Designing a minibinder against holo-[acyl-carrier-protein] synthase

The target is holo-[acyl-carrier-protein] synthase from Lentisphaerota.

Target sequence: MIIGTGIDIVELERFRRSIERYGKHFLDHVFSAEEQARAPASDIGRLNYFAGRWAAKEAVAKVLGTGICAQCAWTDIVLCNRQCGKPVVELYGSGAETARALGIVRIHVSISHERNYACAVAIGEGV

Starting minibinder, 64 residues: NRLKELYERAKRGELTKELKEELKEVRKELKKSGKMTDESKDMLMDAQAAFIVFKGNKDVSLFN

A model of the two together, with the target as the first chain:
Amino acid sequence: MIIGTGIDIVELERFRRSIERYGKHFLDHVFSAEEQARAPASDIGRLNYFAGRWAAKEAVAKVLGTGICAQCAWTDIVLCNRQCGKPVVELYGSGAETARALGIVRIHVSISHERNYACAVAIGEGV
Amino acid sequence: NRLKELYERAKRGELTKELKEELKEVRKELKKSGKMTDESKDMLMDAQAAFIVFKGNKDVSLFN
Repeated sequence: MIIGTGIDIVELERFRRSIERYGKHFLDHVFSAEEQARAPASDIGRLNYFAGRWAAKEAVAKVLGTGICAQCAWTDIVLCNRQCGKPVVELYGSGAETARALGIVRIHVSISHERNYACAVAIGEGV
Repeated sequence: NRLKELYERAKRGELTKELKEELKEVRKELKKSGKMTDESKDMLMDAQAAFIVFKGNKDVSLFN
């Protein structure tokens, strides 16, 4: 059963300006150390990586219906990669508790990029 | 305009819960009316980033 859906699109240049302006402080509040360590080394690869995962976290927050808040922080939503490179979402802390309270047993995500955008879709699945 | 005034308050460091709620309201109005411009999106994203960085706040989502 589908409990909720979410979609988000972010413009890469707008996202880049946030990283340029606020630097590591911005990244530290949004992404775990593990997520940051997995970023590509190149500037454009790194930008695509973080923008895509930002969009994914926003999409997941929309699935929960709360947005990013006390019930689901940026760092409660962690993206990992499977062997095939497919992103997988893991929820922690208050984010996991919120998902459980909604009857969500699994969250699916997909991330796509274009020259100027990153977008992500999230689907919350229940029993 | 209202968004620019709110944004300038955020840039001066006036990062209150009230300002955050006003920014959320303006965002919704701009989307509903079809008046969301690239400049508006820039201001909203920058305000969101400022709240994230300077308030360390887990409850900020001003974009989309």

Nothing here is measured; every structure and outcome is a computed prediction.

The first variant makes the substitution K58L in the binder's tail loop, where lysine touches target A73 and shares a backbone hydrogen bond with target C69. K58L is predicted to roughly preserve affinity. Leucine finds no lasting contact, and binder S61 loses its hydrogen bond to target E58, which suggests these interactions add little in this arrangement of the tail. The starting design remains the parent, meaning the best design so far, from which the next variant is made.

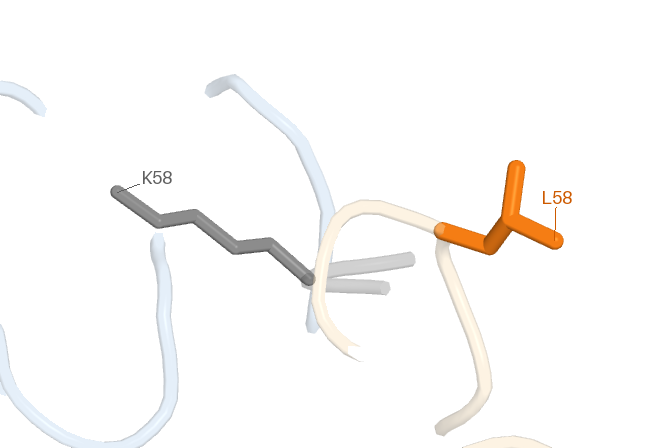
K58L with the parent overlaid on the new pose, old side chain gray and new one orange; target residues, blue in close-ups, are too distant to appear. These views use one predicted model apiece and draw its polar contacts as dashes; only those that persist from model to model count as bonds in the text.

A50M enlarges a residue on the binder's third helix that only grazes target Y22. Given A50M, we would expect improved binding. Methionine settles against Y22, and its long, flexible side chain probably covers aromatic surface that alanine can hardly reach. Binder M45 also gains contact with target F26, while binder V60 loses a backbone hydrogen bond to target I68. A50M is carried forward.

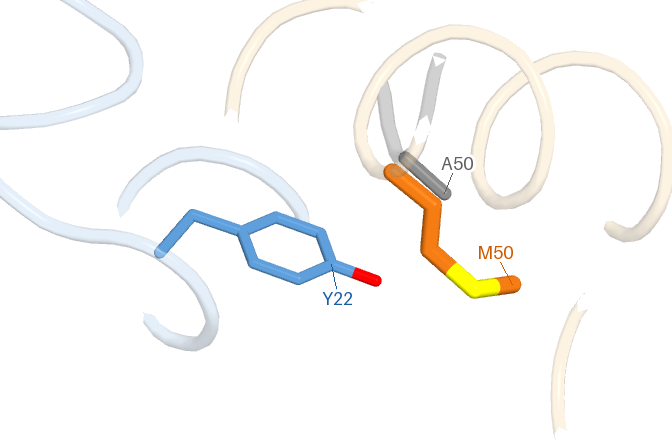
A50M beside target Y22.

A49S, I52T and V53I come together on the same helix. Binder A49 rests against target Y22 and F26, I52 against target F26, H29, V30 and W54, and V53 against target Y22, H25 and F26. Predicted binding with this trio worsens sharply, and the parent stays. No reliable bound structure emerges. Placing hydroxyl groups in a largely aromatic patch may be costly, and isoleucine may crowd it, but the effects cannot be separated.

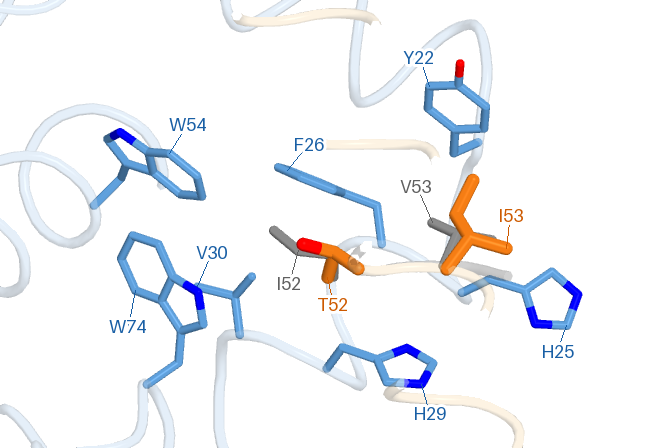
V53I and I52T overlaid on the parent's pose, with target Y22, H25, F26, H29, V30, W54 and W74.

The next variant pairs D38W with K58M. Binder D38, on the third helix, brushes target R14, and in this parent K58 makes a backbone hydrogen bond with target W74. The takeaway for this pair is that predicted binding deteriorates, so neither is kept. Tryptophan only skims target R14 and Y117, and methionine skims target I68. Both hydrophobic side chains seem to find little to bury against, and the helix loses some packing on target Y22, F26 and V30.

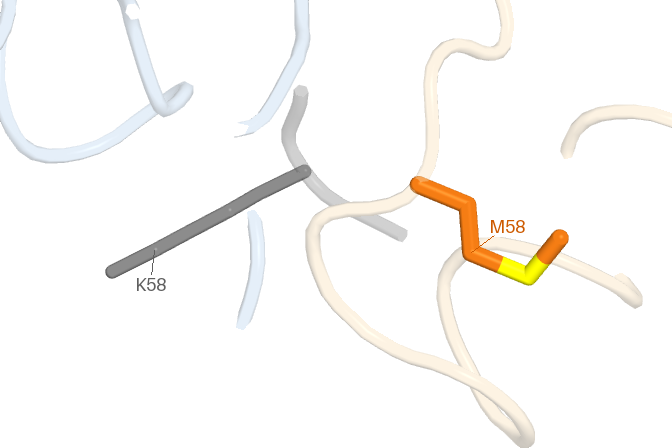
K58M with the parent overlaid on the new pose and no target residue near enough to draw.

F51Y and D59V change the third helix and the tail. Binder F51 has no stable target contact, while D59 touches target C69, A70 and A73, with backbone hydrogen bonds to the first two. This variant is predicted to enhance affinity and becomes the parent. Y51 still has no steady partner, but V59 nestles against target A61, C72, W74 and I77 and bonds to the C72 backbone. Binder K58 gains contact with target Q71 and C72, and binder Q48 a hydrogen bond to target E58. Burying valine in a nonpolar spot is a plausible explanation, though a contribution from F51Y cannot be excluded.

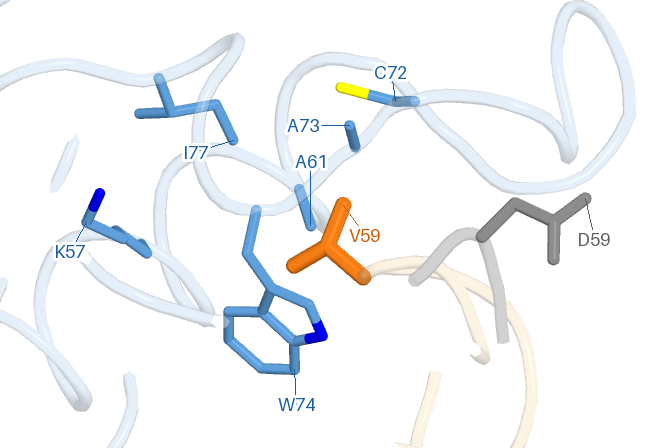
D59V with the parent overlaid on the new pose, among target K57, A61, C72, A73, W74 and I77.

D38E lengthens the binder side chain that brushes target R14, and V60R replaces a tail valine lying against target A61, C69 and A70. Given both, expected binding is diminished, and the parent stands. E38 forms a salt bridge with target R14, but R60 holds no steady contact and its tail neighbors lose some packing. A long, charged side chain probably fits the valine's site poorly, outweighing the new bridge.

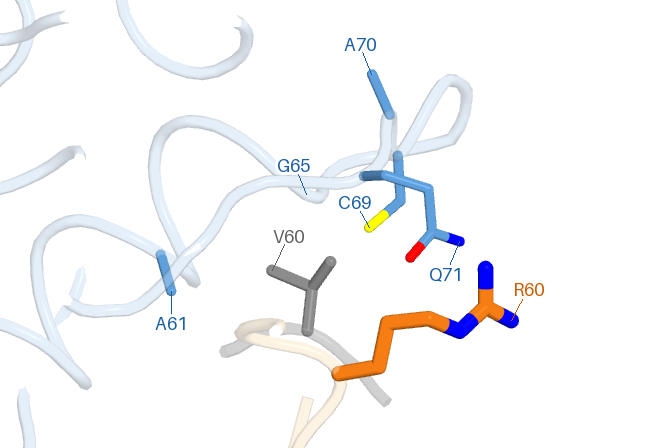
V60R with target A61, G65, C69, A70 and Q71.

V59P replaces the binder valine that touches target A61, C72, W74 and I77. Binding with V59P is predicted to worsen greatly, so valine stays. Proline makes no lasting contact, and binder K58 lets go of target Q71 and C72. Proline lacks a backbone NH and restricts the chain's shape, so it may be incompatible with this parent's tail arrangement, including the backbone bond to target C72.

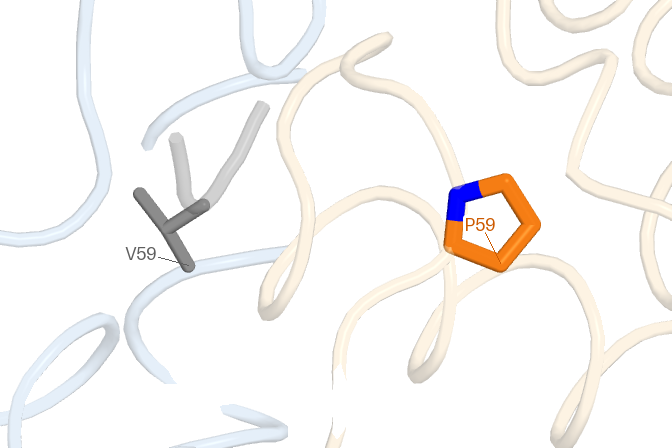
V59P with the parent overlaid on the new pose and no target residue within drawing distance.

V60F changes the adjacent binder valine, which contacts target A61, C69 and A70. Here the takeaway is that modelled binding deteriorates, and the variant is set aside. Phenylalanine only grazes target I68, while binder K58 and V59 both lose contacts. The ring is probably too large for the site valine occupies in this tail conformation.

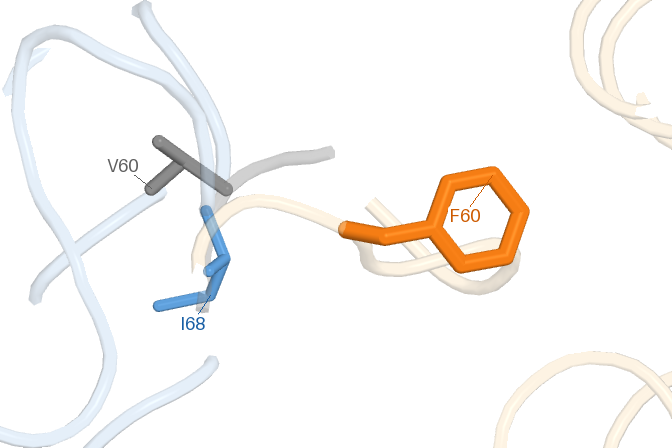
V60F near target I68, with the parent overlaid on the new pose.

K41A shortens a third-helix lysine lying against target R14, and N64D adds a charge to the binder's last side chain, which touches target K62. This variant is predicted to lower affinity substantially and is dropped. Both new residues keep those contacts, and binder D38 even gains a salt bridge to target R14, so the contacts do not explain the result.

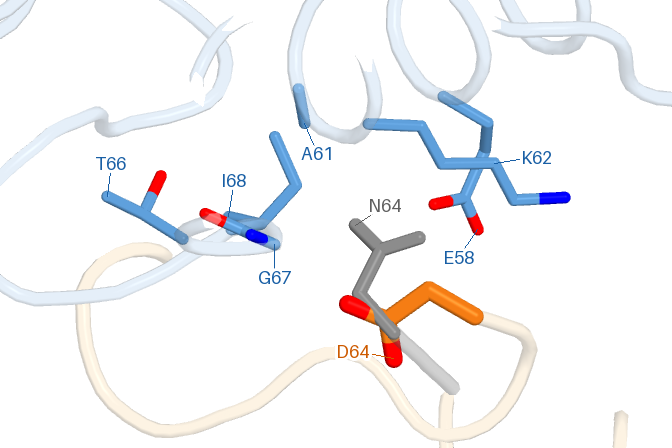
N64D with target E58, A61, K62, T66, G67 and I68.

D46Y, N57M and V59Y arrive together. On the third helix, binder D46 forms a salt bridge with target R21 and a hydrogen bond with target Y22. In the tail, N57 has a backbone hydrogen bond to target W74, and V59 sits among target A61, C72, W74 and I77. Given these substitutions, we would expect greatly diminished binding, so none is kept. The complex cannot be modelled with confidence. Losing the aspartate's polar pairing and crowding the valine's site are both possible causes.

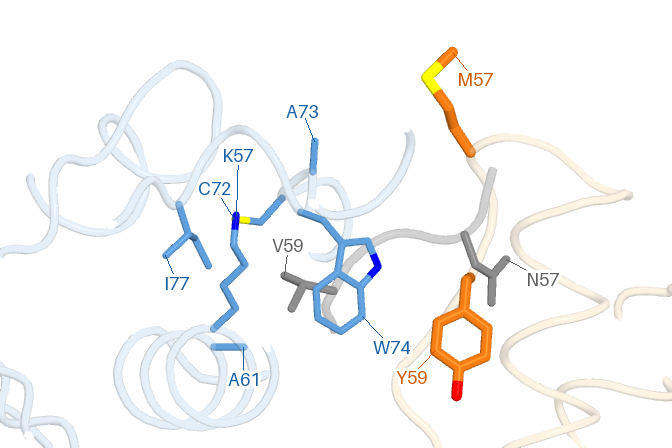
V59Y and N57M overlaid on the parent's pose, with target K57, A61, C72, A73, W74 and I77.

K58F replaces the binder lysine that now lies along target Q71, C72 and A73. Computed binding with K58F worsens, leaving the parent unchanged. The ring makes only glancing contact with target A70, Q71 and C72. Leucine is tolerated here in the starting design, but the tail has since shifted, and flexible lysine may follow this surface better than a rigid ring does.

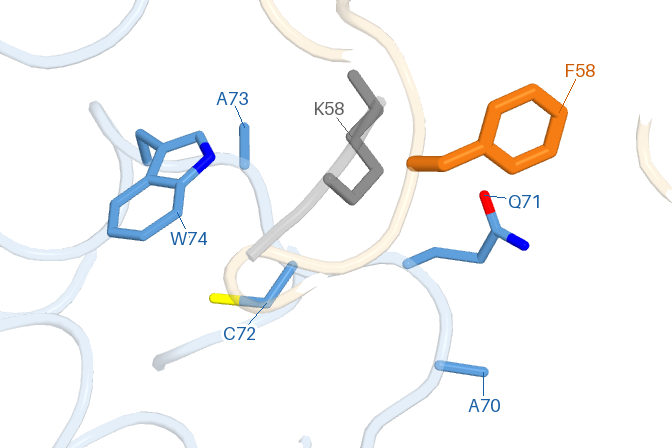
K58F with target A70, Q71, C72, A73 and W74.

D46N removes the charge from the binder's partner for target R21 and Y22 while keeping nearly the same shape. The takeaway for D46N is that predicted binding deteriorates badly, and aspartate stays. Asparagine merely brushes target S18 and R21, without the salt bridge or hydrogen bond, and binder M50 loses contact with target Y22. So large an effect from so small a change suggests that the negative charge itself matters.

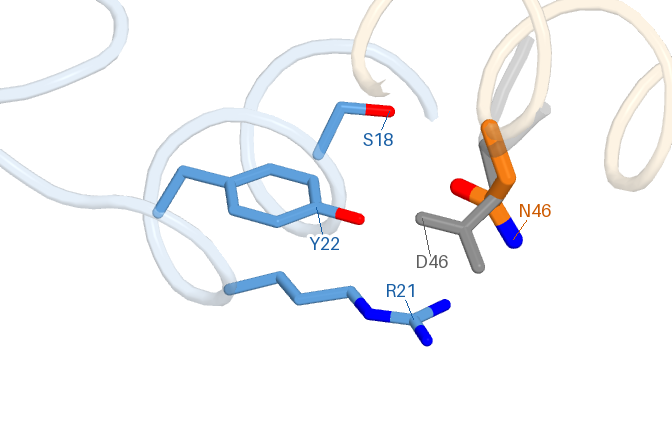
D46N with target S18, R21 and Y22.

D46W puts a large aromatic at the same binder position, facing target R21 and Y22. This variant is predicted to lower affinity severely and is not kept. It yields no trustworthy pose. Tryptophan can stack with arginine, but it cannot form a salt bridge, and its bulk may keep the helix from seating.

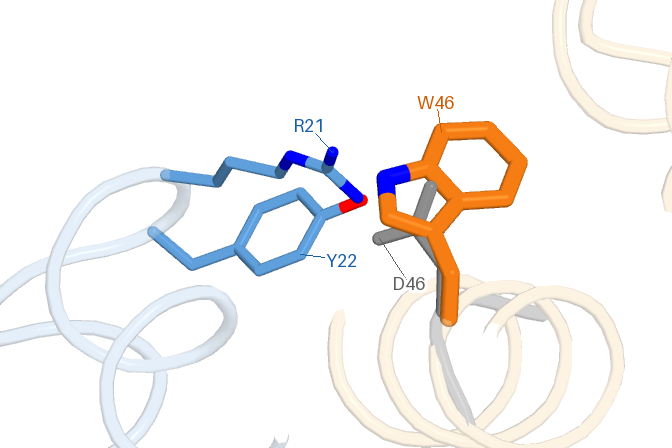
D46W overlaid on the parent's pose, with target R21 and Y22.

D46P exchanges that same partner of target R21 and Y22 for proline. Given D46P, expected binding is far weaker, and the parent is retained. Again the binder's placement is uncertain. Besides removing the charge, proline probably distorts the third helix by interrupting its backbone hydrogen bonds.

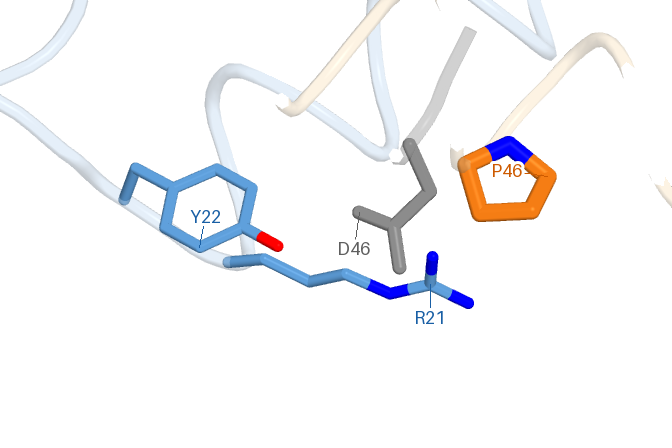
D46P overlaid on the parent's pose, with target R21 and Y22.

The next variant combines K41L, Q48W and V60D. Binder K41 touches target R14, Q48 rests on target W54 and hydrogen bonds to target E58, and V60 contacts target A61, C69 and A70. Predicted binding with this set worsens greatly, so it is discarded. With no dependable structure to inspect, the cause is open: tryptophan may crowd the helix face, or aspartate may bring charge into a nonpolar site.

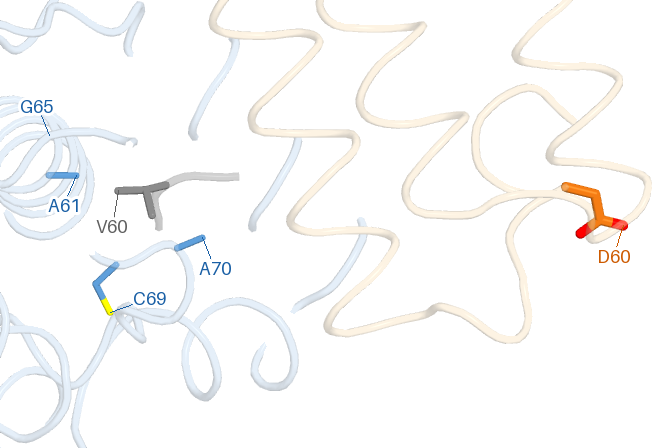
V60D overlaid on the parent's pose, with target A61, G65, C69 and A70.

K58F, V59D and V60S rewrite the stretch of binder tail that covers target A61, C69 through W74, and I77. The takeaway here is that modelled binding deteriorates, and the parent stays. F58 and D59 have no stable contacts, and S60 only skims target I68 and W74. Swapping both valines for polar residues probably loosens the tail, although K58F is also unfavorable alone.

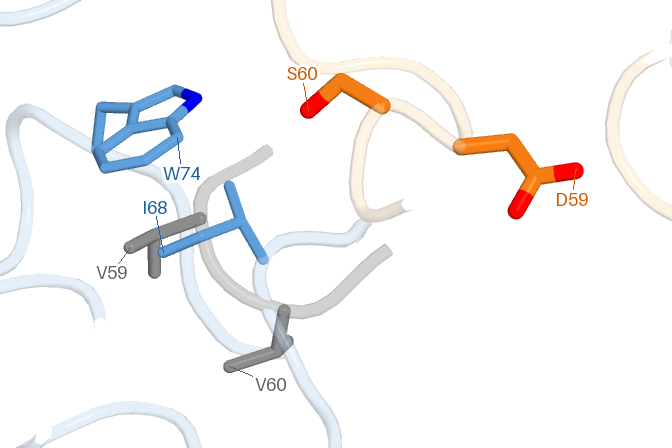
V59D and V60S near target I68 and W74, with the parent overlaid on the new pose.

D42R and D46F replace two acids on the binder's third helix. D42 forms salt bridges with target R14 and R17 while sitting near the like-charged target E11, and D46 pairs with target R21 and Y22. This variant is predicted to be strongly affinity-lowering and is dropped. No convincing pose is found. R42 may be repelled by the target's arginines, but losing D46 could account for the result by itself.

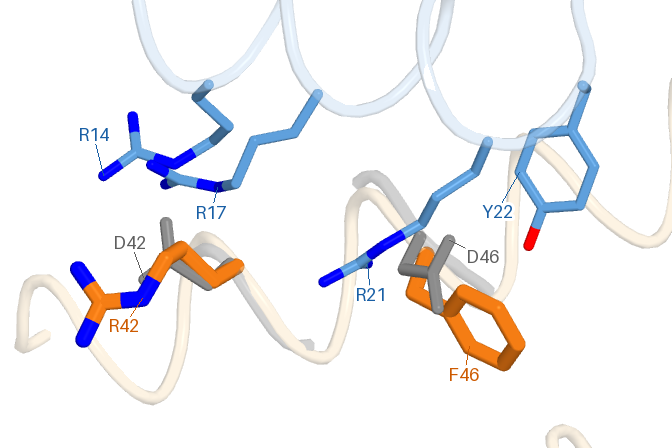
D46F and D42R overlaid on the parent's pose, with target R14, R17, R21 and Y22.

D38N and K41M alter two binder neighbors of target R14, which D38 brushes and K41 lies against. Given this pair, we would expect diminished binding, so neither carries forward. Both new side chains only graze R14, and binder Q48 loses its hydrogen bond to target E58. Looser packing around the arginine, or the loss of an acid beside it, may be responsible.

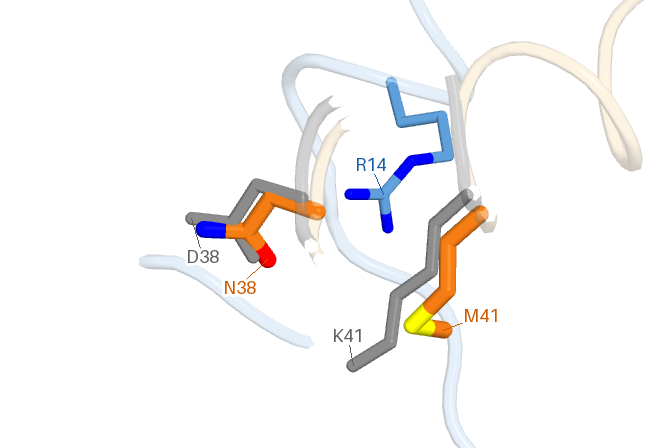
K41M and D38N beside target R14.

K20M, V59P and V60F span the binder's second helix and tail. K20 has no steady target contact, V59 touches target A61, C72, W74 and I77, and V60 touches target A61, C69 and A70. Predicted binding with this combination improves, and it becomes the parent. M20 still has no stable partner, P59 rests on target C69 and A73, and F60 lightly touches target I68 and W74. Binder D38 gains a salt bridge with target R14, and binder M45 and I52 regain target F26, though binder Q48 loses its bond to target E58. V59P and V60F are each unfavorable alone, so the effects depend on context. Together they may allow a different tail arrangement, or K20M may act indirectly; the contacts do not settle which.

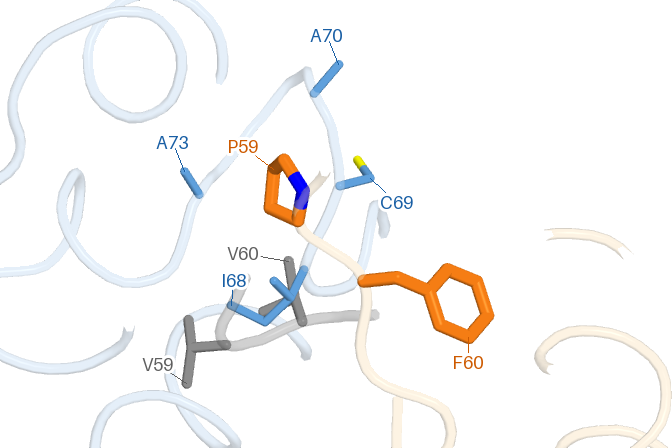
V59P and V60F with target I68, C69, A70 and A73, the parent overlaid on the new pose.

That variant is the best design overall, with a confidently modelled interface and predicted binding far better than at the start. It carries K20M, A50M, F51Y, D59P (by way of valine) and V60F.

Final sequence: NRLKELYERAKRGELTKELMEELKEVRKELKKSGKMTDESKDMLMDAQAMYIVFKGNKPFSLFN

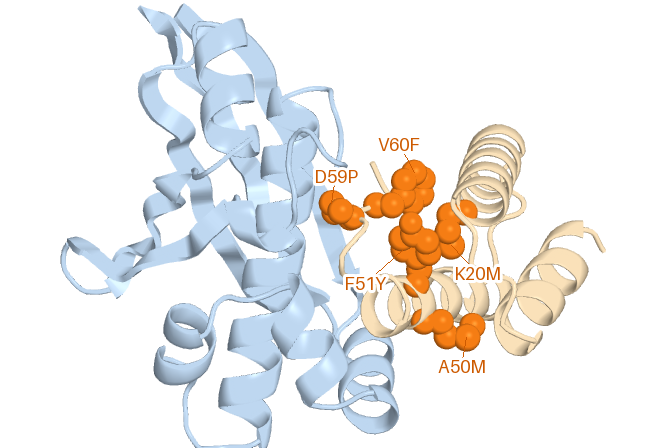
The final complex, target pale blue and binder pale orange, with side chains that differ from the start as orange spheres.

Against this target, the predictions favor a helix that offers acids next to a nonpolar face. The clearest requirement is aspartate at binder position 46, paired with target R21 and Y22, since even asparagine is a poor substitute. Binder D42 and D38 extend the charge pairing to target R14, with D42 also reaching target R17 and binder K41 packed alongside, though none of these is tested alone.

On the nonpolar face, binder M45, A49, M50, I52 and V53 cover the target's aromatic patch around F15, Y22, F26 and W54, with binder Q48 also against W54. Methionine at position 50 is the only substitution predicted to improve binding on its own. The results argue against removing the helix's acids or putting proline or bulk at position 46 and, less directly, against polar side chains at 49 and 52.

In the tail, the predictions favor compatible combinations of nonpolar residues at binder positions 59 and 60: two valines, or proline and phenylalanine in the company of M20. In the final design, binder S61 and N64 add hydrogen bonds to target E58 and I68. Every variant with a charged or polar residue at position 60 fares worse, though always alongside other substitutions. Because the tail's modelled contacts shift so readily, its residues are best chosen together.